# Mutating a nanobody against a Planctomycetia metallopeptidase

The target is a metallopeptidase from Planctomycetia, or possibly one domain of it: MMILHELAHAYHDQVFGFEHPRIKAAYNRVAAEGIYDSVQRNNGKMERAYGMNNHKEYFAESSEAFFGTNDFYPFDHEQLKRHDPRMDRLLGELWRTAEP

The starting binder is a nanobody (VHH): QVQLVESGGGSVQAGGSLRLSCAASGNISRIYTMGWFRQGPGKEREGVASIITHNGGTYYTDSVKGRFTISQDNAKNTIYLQMNSLKPEDTAMYFCAGSHYVFVDPDRREYYKYWGRGTQVTVSS

Folding the sequences together gives this model.
């Protein structure tokens, strides 16, 4: 079973390394800001977003919203861009999806 | 403790406009979503619009899309509801509400903890 989440982990590890400093800095910033502490999950419950478990999950969960549909708010790319614009821009750079 | 105070209600002819305000005060640092609800005669309270205070994201029920606009002024800790093209069916008590959660569905009354006393809007035909 192929899922975008596991592909994002593999890309993170093999292309940048899991300790990529800009990803860690972005994670630390939003964790301190608390913008993911109580968000809607796709089952209707309010939870701490799974991406707050660590910086690796933050990258993977944000990538799911960036390319497709995530199971926690922000659920899609438009919501991600509004909610976490710095990570949206960083993902565009890291996945080489820079705009024209 | 959080206080929400609505203002701007009144009577208006169909097709007219009104702007509601809701001033928030008290311990508001953890209010992540605010919204407007309304309750017409003999009806259940229903969601109208919501805004995520952090990022300005707005959500509307279908019955008001294109006619109503929710907005905020974070410097004044105030949200607004601009209501245009009003119809008699919009006649209701309008309530401001606040939540500790971040969510996108405006019609989820159970997500809101704090409520104002309401302001009456009456639209005559």
């Amino acid at each position: 079973m192929m899922i975008l989440h596991e592909l994002a982990h593999a890309y993170h590890d093999q292309v940048f390394g899991f300790e990529h400093p800009r990803i860690k800095a972005a994670y630390n910033r939003v964790a301190a800001e608390g913008i993911y502490d109580s968000v809607q999950r796709n089952n209707g419950k309010m939870e701490r977003a799974y991406g707050m478990n660590n910086h690796k999950e933050y990258f993977a969960e944000s990538s799911e919203a960036f390319f497709g549909t995530n199971d926690f708010y922000p659920f899609d790319h438009e919501q991600l861009k509004r909610h976490d614009p710095r990570m949206d821009r960083l993902l565009g750079e890291l996945w080489r999806t820079a705009e024209p | 403790q959080v206080q929400l105070v609505e203002s701007g209600g009144g009577s208006v002819q169909a097709g007219g406009s009104l702007r509601l305000s809701c001033a928030a005060s008290g311990n508001i640092s953890r209010i992540y979503t605010m919204g407007w609800f309304r309750q017409g005669p003999g009806k259940e309270r229903e969601g109208v619009a919501s805004i995520i205070t952090h990022n300005g994201g707005t959500y509307y029920t279908d019955s008001v899309k294109g006619r109503f606009t929710i907005s905020q002024d974070n410097a004044k800790n105030t949200i607004y509801l601009q209501m245009n093209s009003l119809k008699p069916e919009d006649t209701a008590m309008y309530f401001c509400a606040g939540s500790h959660y971040v969510f996108v569905d405006p019609d989820r009354r159970e997500y809101y903890k704090y409520w104002g006393r309401g302001t009456q809007v009456t639209v005559s035909s």

Numbering is sequential along each chain and follows no antibody scheme. The target site includes an exposed stretch of backbone from S38 to Q40, the strand residues G44 and M46, the loop residues I35, D37 and Y73, and the helical residues Q79, R82 and H83. The starting nanobody meets it with CDR2 and CDR3.

All structures and outcomes here come from computational prediction, not from an assay. Each mutant is made from and compared with the reference, the best design so far, which is initially the starting sequence.

## 1. I52T and Y101M

In CDR2, I52 rests on target Y73, while Y101 in CDR3 lies against target S38 and M46. The mutant is a poorer predicted binder and is discarded. It cannot be placed reliably on the target. Both mutations may reduce packing, but their effects cannot be separated.

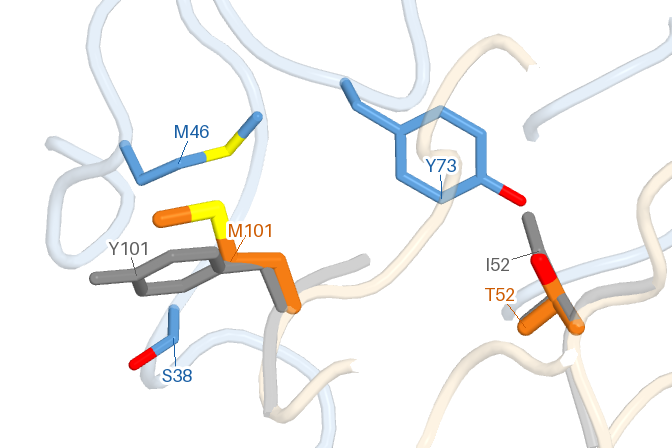
I52T and Y101M overlaid on the reference pose, with old side chains gray, new ones orange, and target S38, M46 and Y73 blue. The close-ups each come from a single predicted structure, whose polar contacts are dashed; a bond that most other predictions lack is treated as absent in the text.

## 2. F103L and D107N

Within CDR3, F103 contacts target Q40 and M46, whereas D107 has no consistent partner. The pair is computed to be unfavorable. No dependable complex emerges, though leucine may cover these residues less well than a flat ring does.

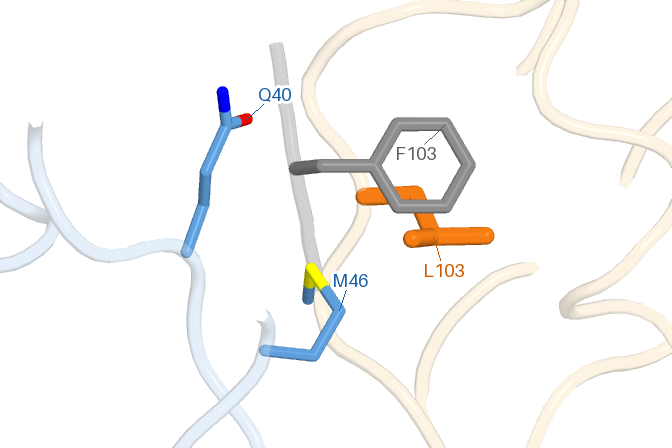
F103L beside target Q40 and M46.

## 3. G56P and Y101E

G56 in CDR2 grazes target R82, and Y101 covers target S38 and M46. These mutations are predicted to impair binding, and the new contacts are uncertain. Proline could restrict the loop, or glutamate could place a charge against nonpolar methionine.

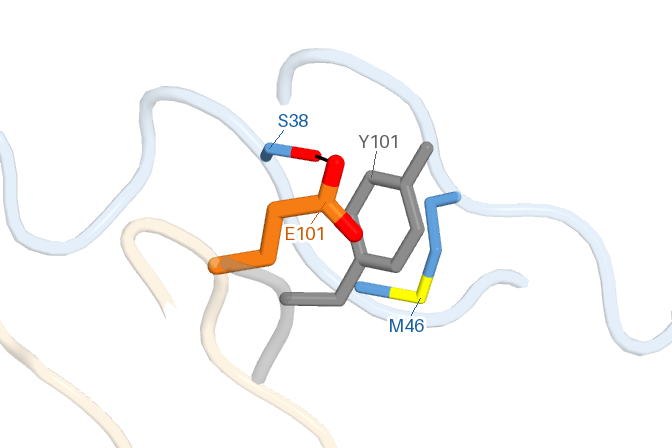
Y101E beside target S38 and M46.

## 4. G56E and F103L

This mutant replaces the glycine near target R82 and the ring lying on target Q40 and M46. It is inferior by the score, with no clear binding geometry. Both mutants containing F103L fall behind, which casts suspicion on leucine without isolating its effect.

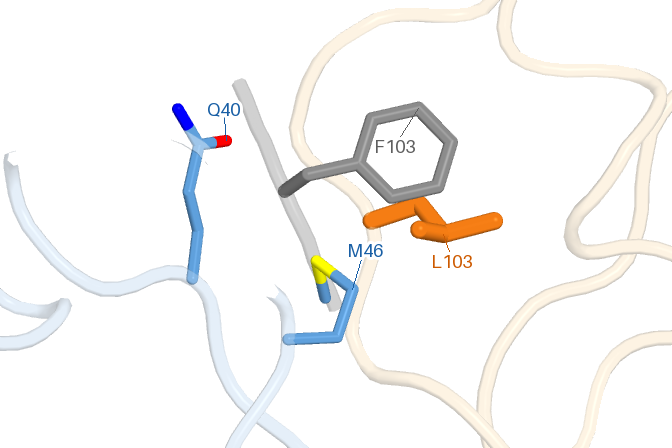
F103L with target Q40 and M46.

## 5. G57V and V102I

G57 in CDR2 lightly brushes target R82. V102 in CDR3 forms backbone-to-backbone hydrogen bonds with target S38 and Q40, and its side chain meets target V39 and Y73. The result is a poorer predicted binder, so the starting design remains the reference. Without a trustworthy structure, contacts cannot explain the loss.

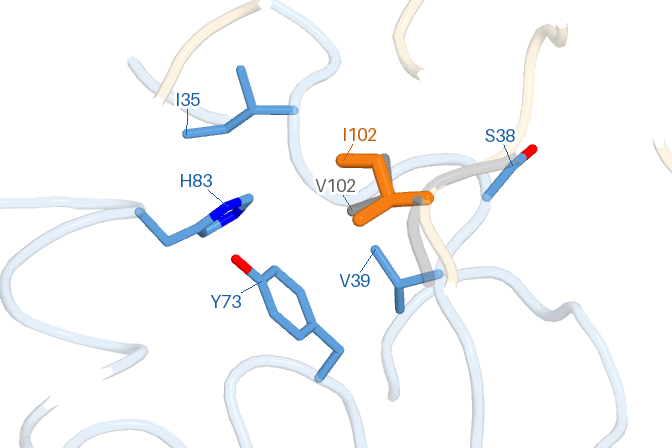
V102I among target I35, V39, Y73 and H83.

## 6. N55F and G57T

N55 in CDR2 hydrogen-bonds to target Y73 and H83 and leans on target R82, which G57 just reaches. The combination is computed to be unfavorable, and its placement is unresolved. Phenylalanine cannot reproduce the amide's hydrogen bonds, although losing glycine may also matter.

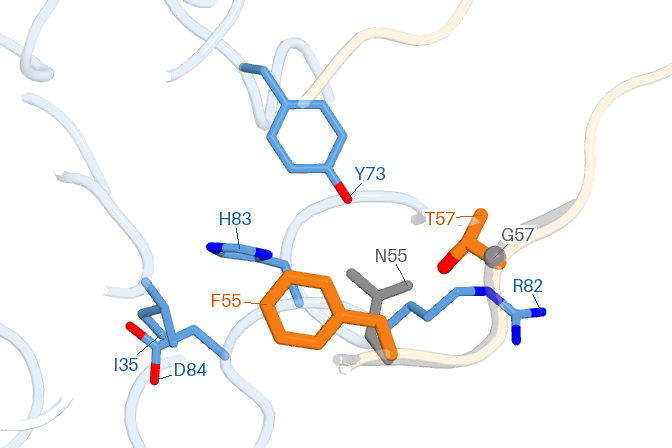
N55F and G57T overlaid on the reference pose near target Y73, R82 and H83.

## 7. V102Y

V102 pairs with the target backbone and touches target V39 and Y73. With tyrosine here, the mutant is a far better predicted binder and becomes the reference.

Y102 keeps those contacts and also reaches target I35 and H83, while binder H54 loses its contacts with both. The larger ring probably fills space that valine leaves open, without sacrificing the backbone pairing.

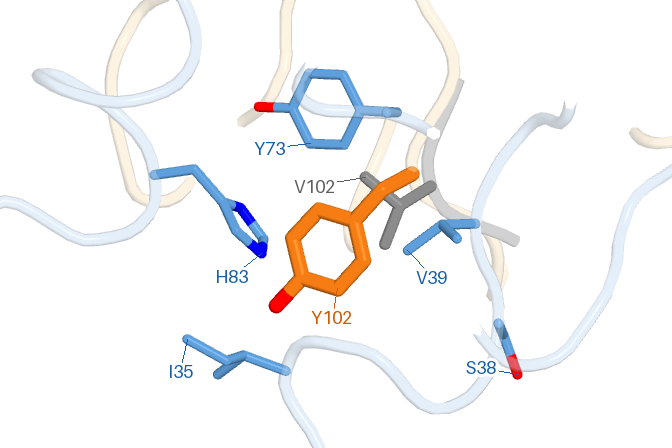
V102Y among target I35, V39, Y73 and H83.

## 8. G57H

G57 makes only marginal contact with target R82. Histidine is predicted to impair binding severely and is rejected. No reliable complex is obtained, but this single mutation shows that a residue can matter while touching little. The loop may need glycine's small size or its backbone freedom.

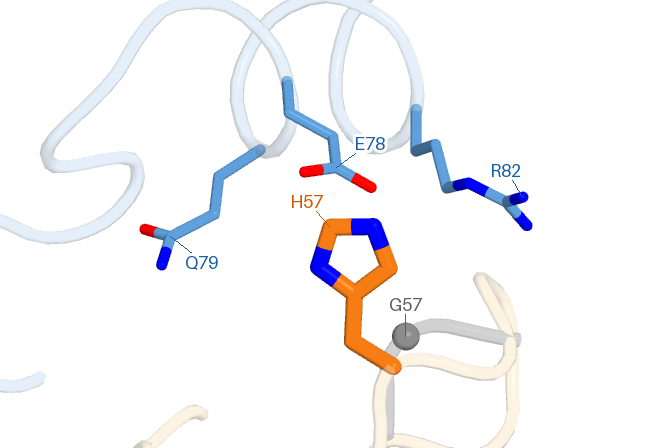
G57H near target E78, Q79 and R82.

## 9. H100S and Y101T

H100 in CDR3 skims target S38, and Y101 rests on target S38 and M46. The mutant is about equal by the score, so neither mutation is kept.

T101 hydrogen-bonds to target S38 and touches target V39 and M46. Binder Y111 gains packing against target Q40 and G44, but binder F103 loses target M46. These changes may cancel, and a ring at 101 appears dispensable.

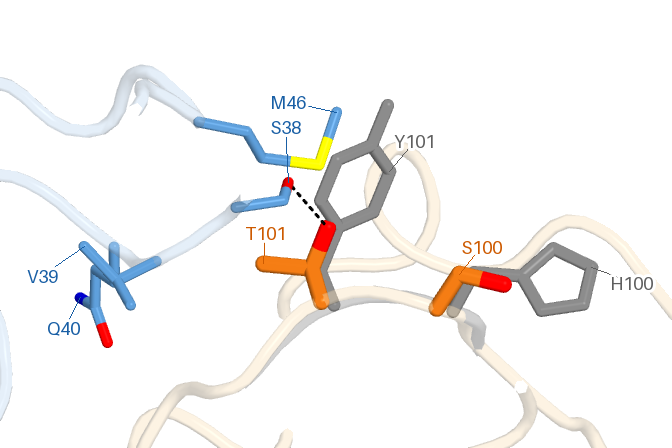
H100S and Y101T with target S38, V39, Q40 and M46.

## 10. R108L and Y111I

In the reference's CDR3, R108 hydrogen-bonds to the backbone of target G44, and Y111 lies on target M46. The mutant is a far poorer predicted binder, of uncertain orientation. Aliphatic side chains cannot donate hydrogen bonds, so the loss may reflect a missing bond, the missing ring, or both.

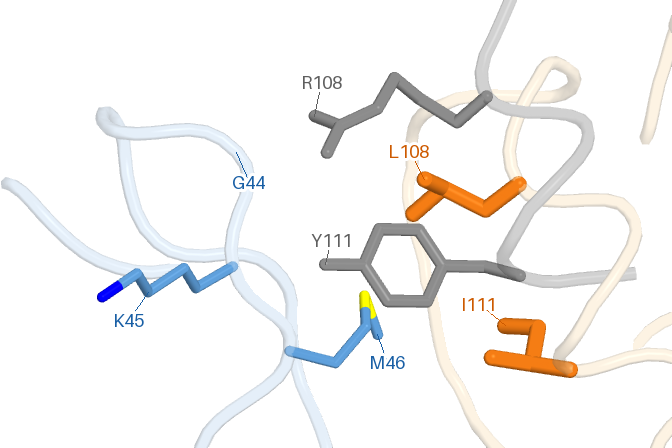
R108L and Y111I near target G44, K45 and M46.

## 11. Y102H and Y111D

Y102 sits among target I35, V39, Y73 and H83, while Y111 covers target M46. The pair is computed to be highly unfavorable, and no new contacts can be assigned. Aspartate is plausibly a poor neighbor for methionine, but this comparison cannot divide the blame.

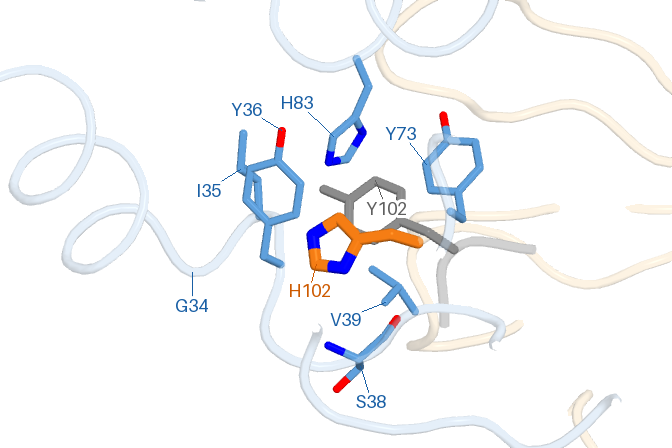
Y102H overlaid on the reference pose among target I35, V39, Y73 and H83.

## 12. Y101N and Y102N

These adjacent tyrosines together touch target I35, S38, V39, M46, Y73 and H83. The mutant is far inferior by the score, leaving the V102Y design as the reference. Its geometry is unsettled, but two small amides probably offer too little surface to this partly hydrophobic patch.

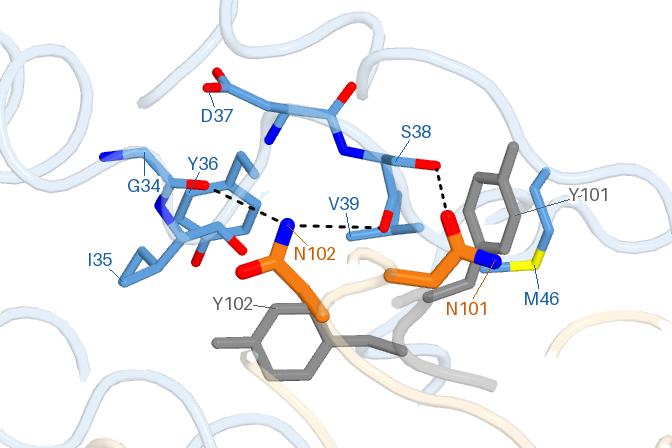
Y101N and Y102N with target I35, S38, V39 and M46.

## 13. Y32R and Y101H

Y32 in CDR1 has no lasting target contact, and Y101 lies against target S38 and M46. The mutations are predicted to improve binding, and both enter the reference.

H101 retains the contact with target M46 and adds a hydrogen bond to target S38, while R32 just reaches target G34. Histidine may suit this mixed polar and nonpolar spot, although either mutation could supply the gain.

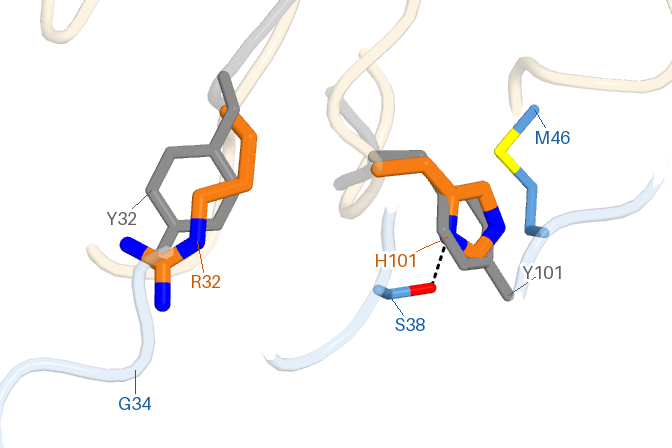
Y32R and Y101H with target G34, S38 and M46.

## 14. G57E

G57 sits at the fringe of target R82. Glutamate is computed to be highly unfavorable and is not retained.

E57 hydrogen-bonds to target Y73 and lies against target R82, but binder N55 loses its hydrogen bond to target H83. As with histidine, adding a side chain may disturb CDR2, at a cost the new contacts do not repay.

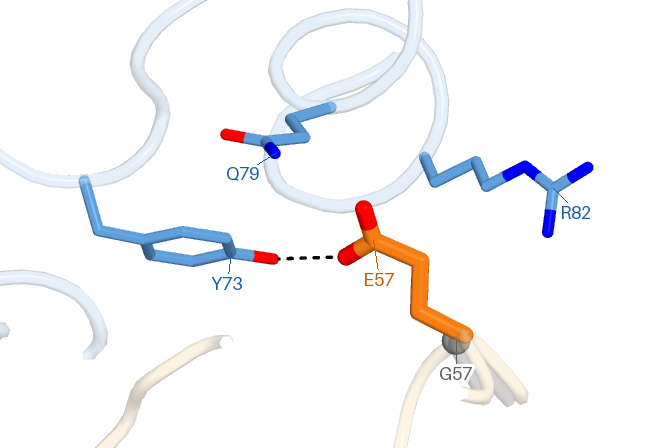
G57E near target Y73, Q79 and R82.

## 15. V104W

V104 in CDR3 contacts target Y73 and F75, and its backbone hydrogen-bonds to target Q40. The mutant is a poorer predicted binder, and the reference stands.

W104 keeps target Y73 and reaches target E78, Q79 and R82, but the backbone bond disappears. Binder I52 and N55 both lose target Y73 and form other contacts, suggesting that the bulky indole displaces its neighbors.

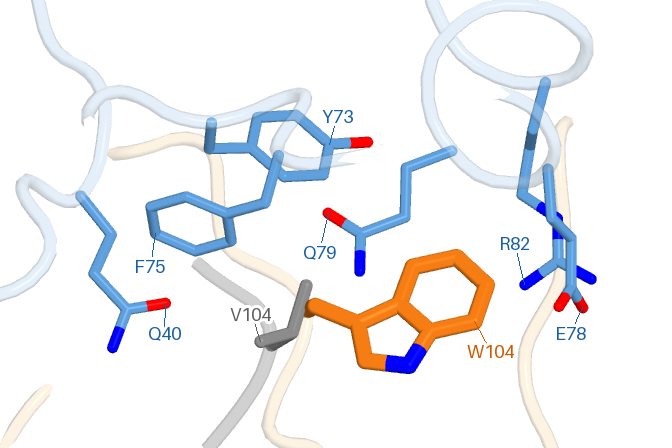
V104W among target Q40, Y73, F75, Q79 and R82.

## 16. F103E

F103 rests against target Q40 and M46. Glutamate is predicted to impair binding greatly, so phenylalanine stays. No convincing complex is found. Together with the leucine mutants, this suggests that the position favors a broad, uncharged surface.

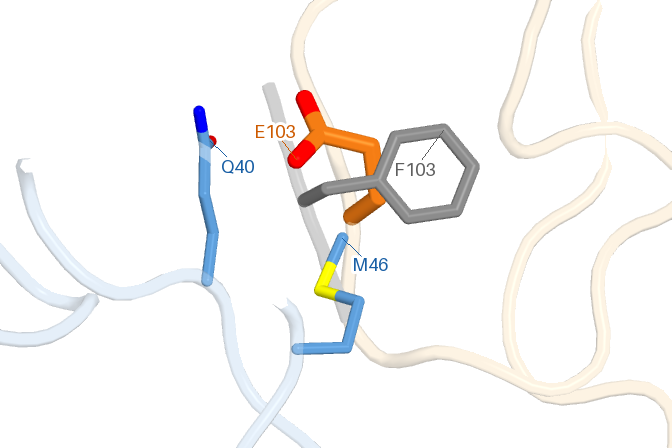
F103E beside target Q40 and M46.

## 17. Y102H and V104S

Y102 contacts target I35, V39, Y73 and H83, and V104 meets target Q40, Y73 and F75. The mutant is superior by the score and becomes the reference.

H102 preserves the backbone pairing and most of the packing, and hydrogen-bonds to the backbone of target I35. S104 touches target Y73 and hydrogen-bonds to target Q79. Binder R32 gains a salt bridge with target D37. These polar contacts may outweigh the separation of binder I52 and N55 from target Y73. Neither mutation earns sole credit, but tolerance of H102 here points toward Y111D as the liability in mutant 11.

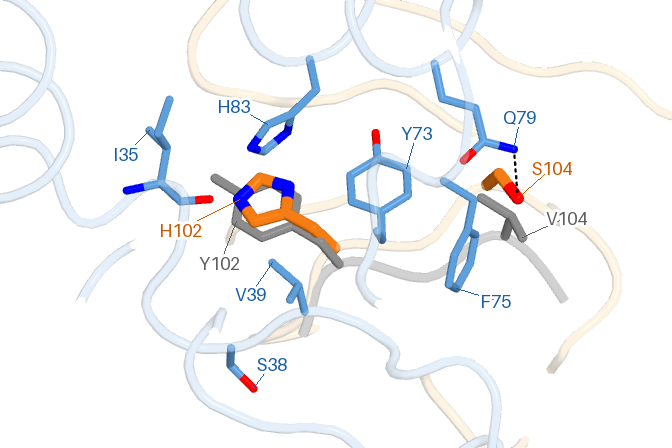
Y102H and V104S with target I35, V39, Y73, Q79 and H83.

## 18. R108W and Y111F

R108 now only grazes target Q40. Y111 lies on target M46 and hydrogen-bonds to target Q40 and the backbone of target G44. The mutant is far inferior by the score and is discarded. Its placement is doubtful, but phenylalanine lacks tyrosine's hydrogen-bonding hydroxyl, and tryptophan may crowd the loop.

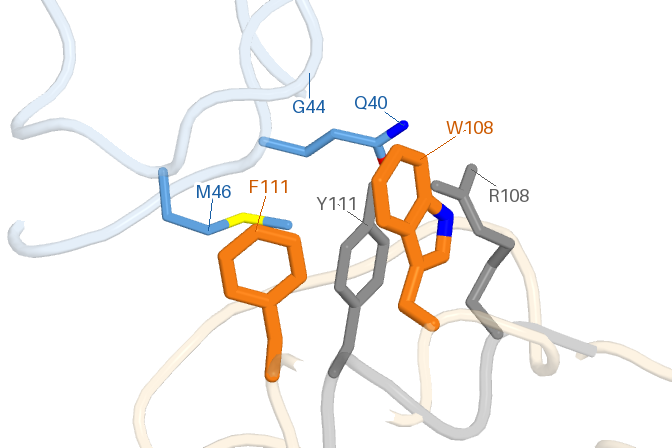
R108W and Y111F near target Q40, G44 and M46.

## What the target favors

The best design is mutant 17: QVQLVESGGGSVQAGGSLRLSCAASGNISRIRTMGWFRQGPGKEREGVASIITHNGGTYYTDSVKGRFTISQDNAKNTIYLQMNSLKPEDTAMYFCAGSHHHFSDPDRREYYKYWGRGTQVTVSS

It carries Y32R, Y101H, V102H and V104S relative to the start. It is a far better predicted binder than that design, and its interface is modelled with confidence.

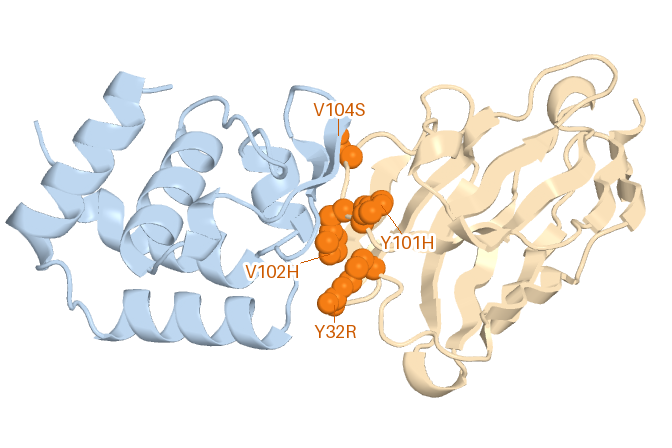
The final complex, with the target pale blue, the binder pale orange, and side chains that differ from the start as orange spheres.

The predictions favor a CDR3 that pairs its backbone with target S38 and Q40 and places a ring, tyrosine or histidine, at binder position 102 against target V39, Y73 and H83. Around target M46, they favor binder F103 and Y111, whose hydroxyl can also hydrogen-bond. Binder H101, S104 and R32 supply polar partners for target S38, Q79 and D37, respectively, though each is tested only alongside another mutation. In CDR2, the favored design keeps G57, while H54, N55 and Y59 engage the region of target R82 and H83.

The predictions disfavor replacing binder G57, or introducing glutamate at 103 or tryptophan at 104. Less directly, the paired mutations argue against giving up N55 or Y111.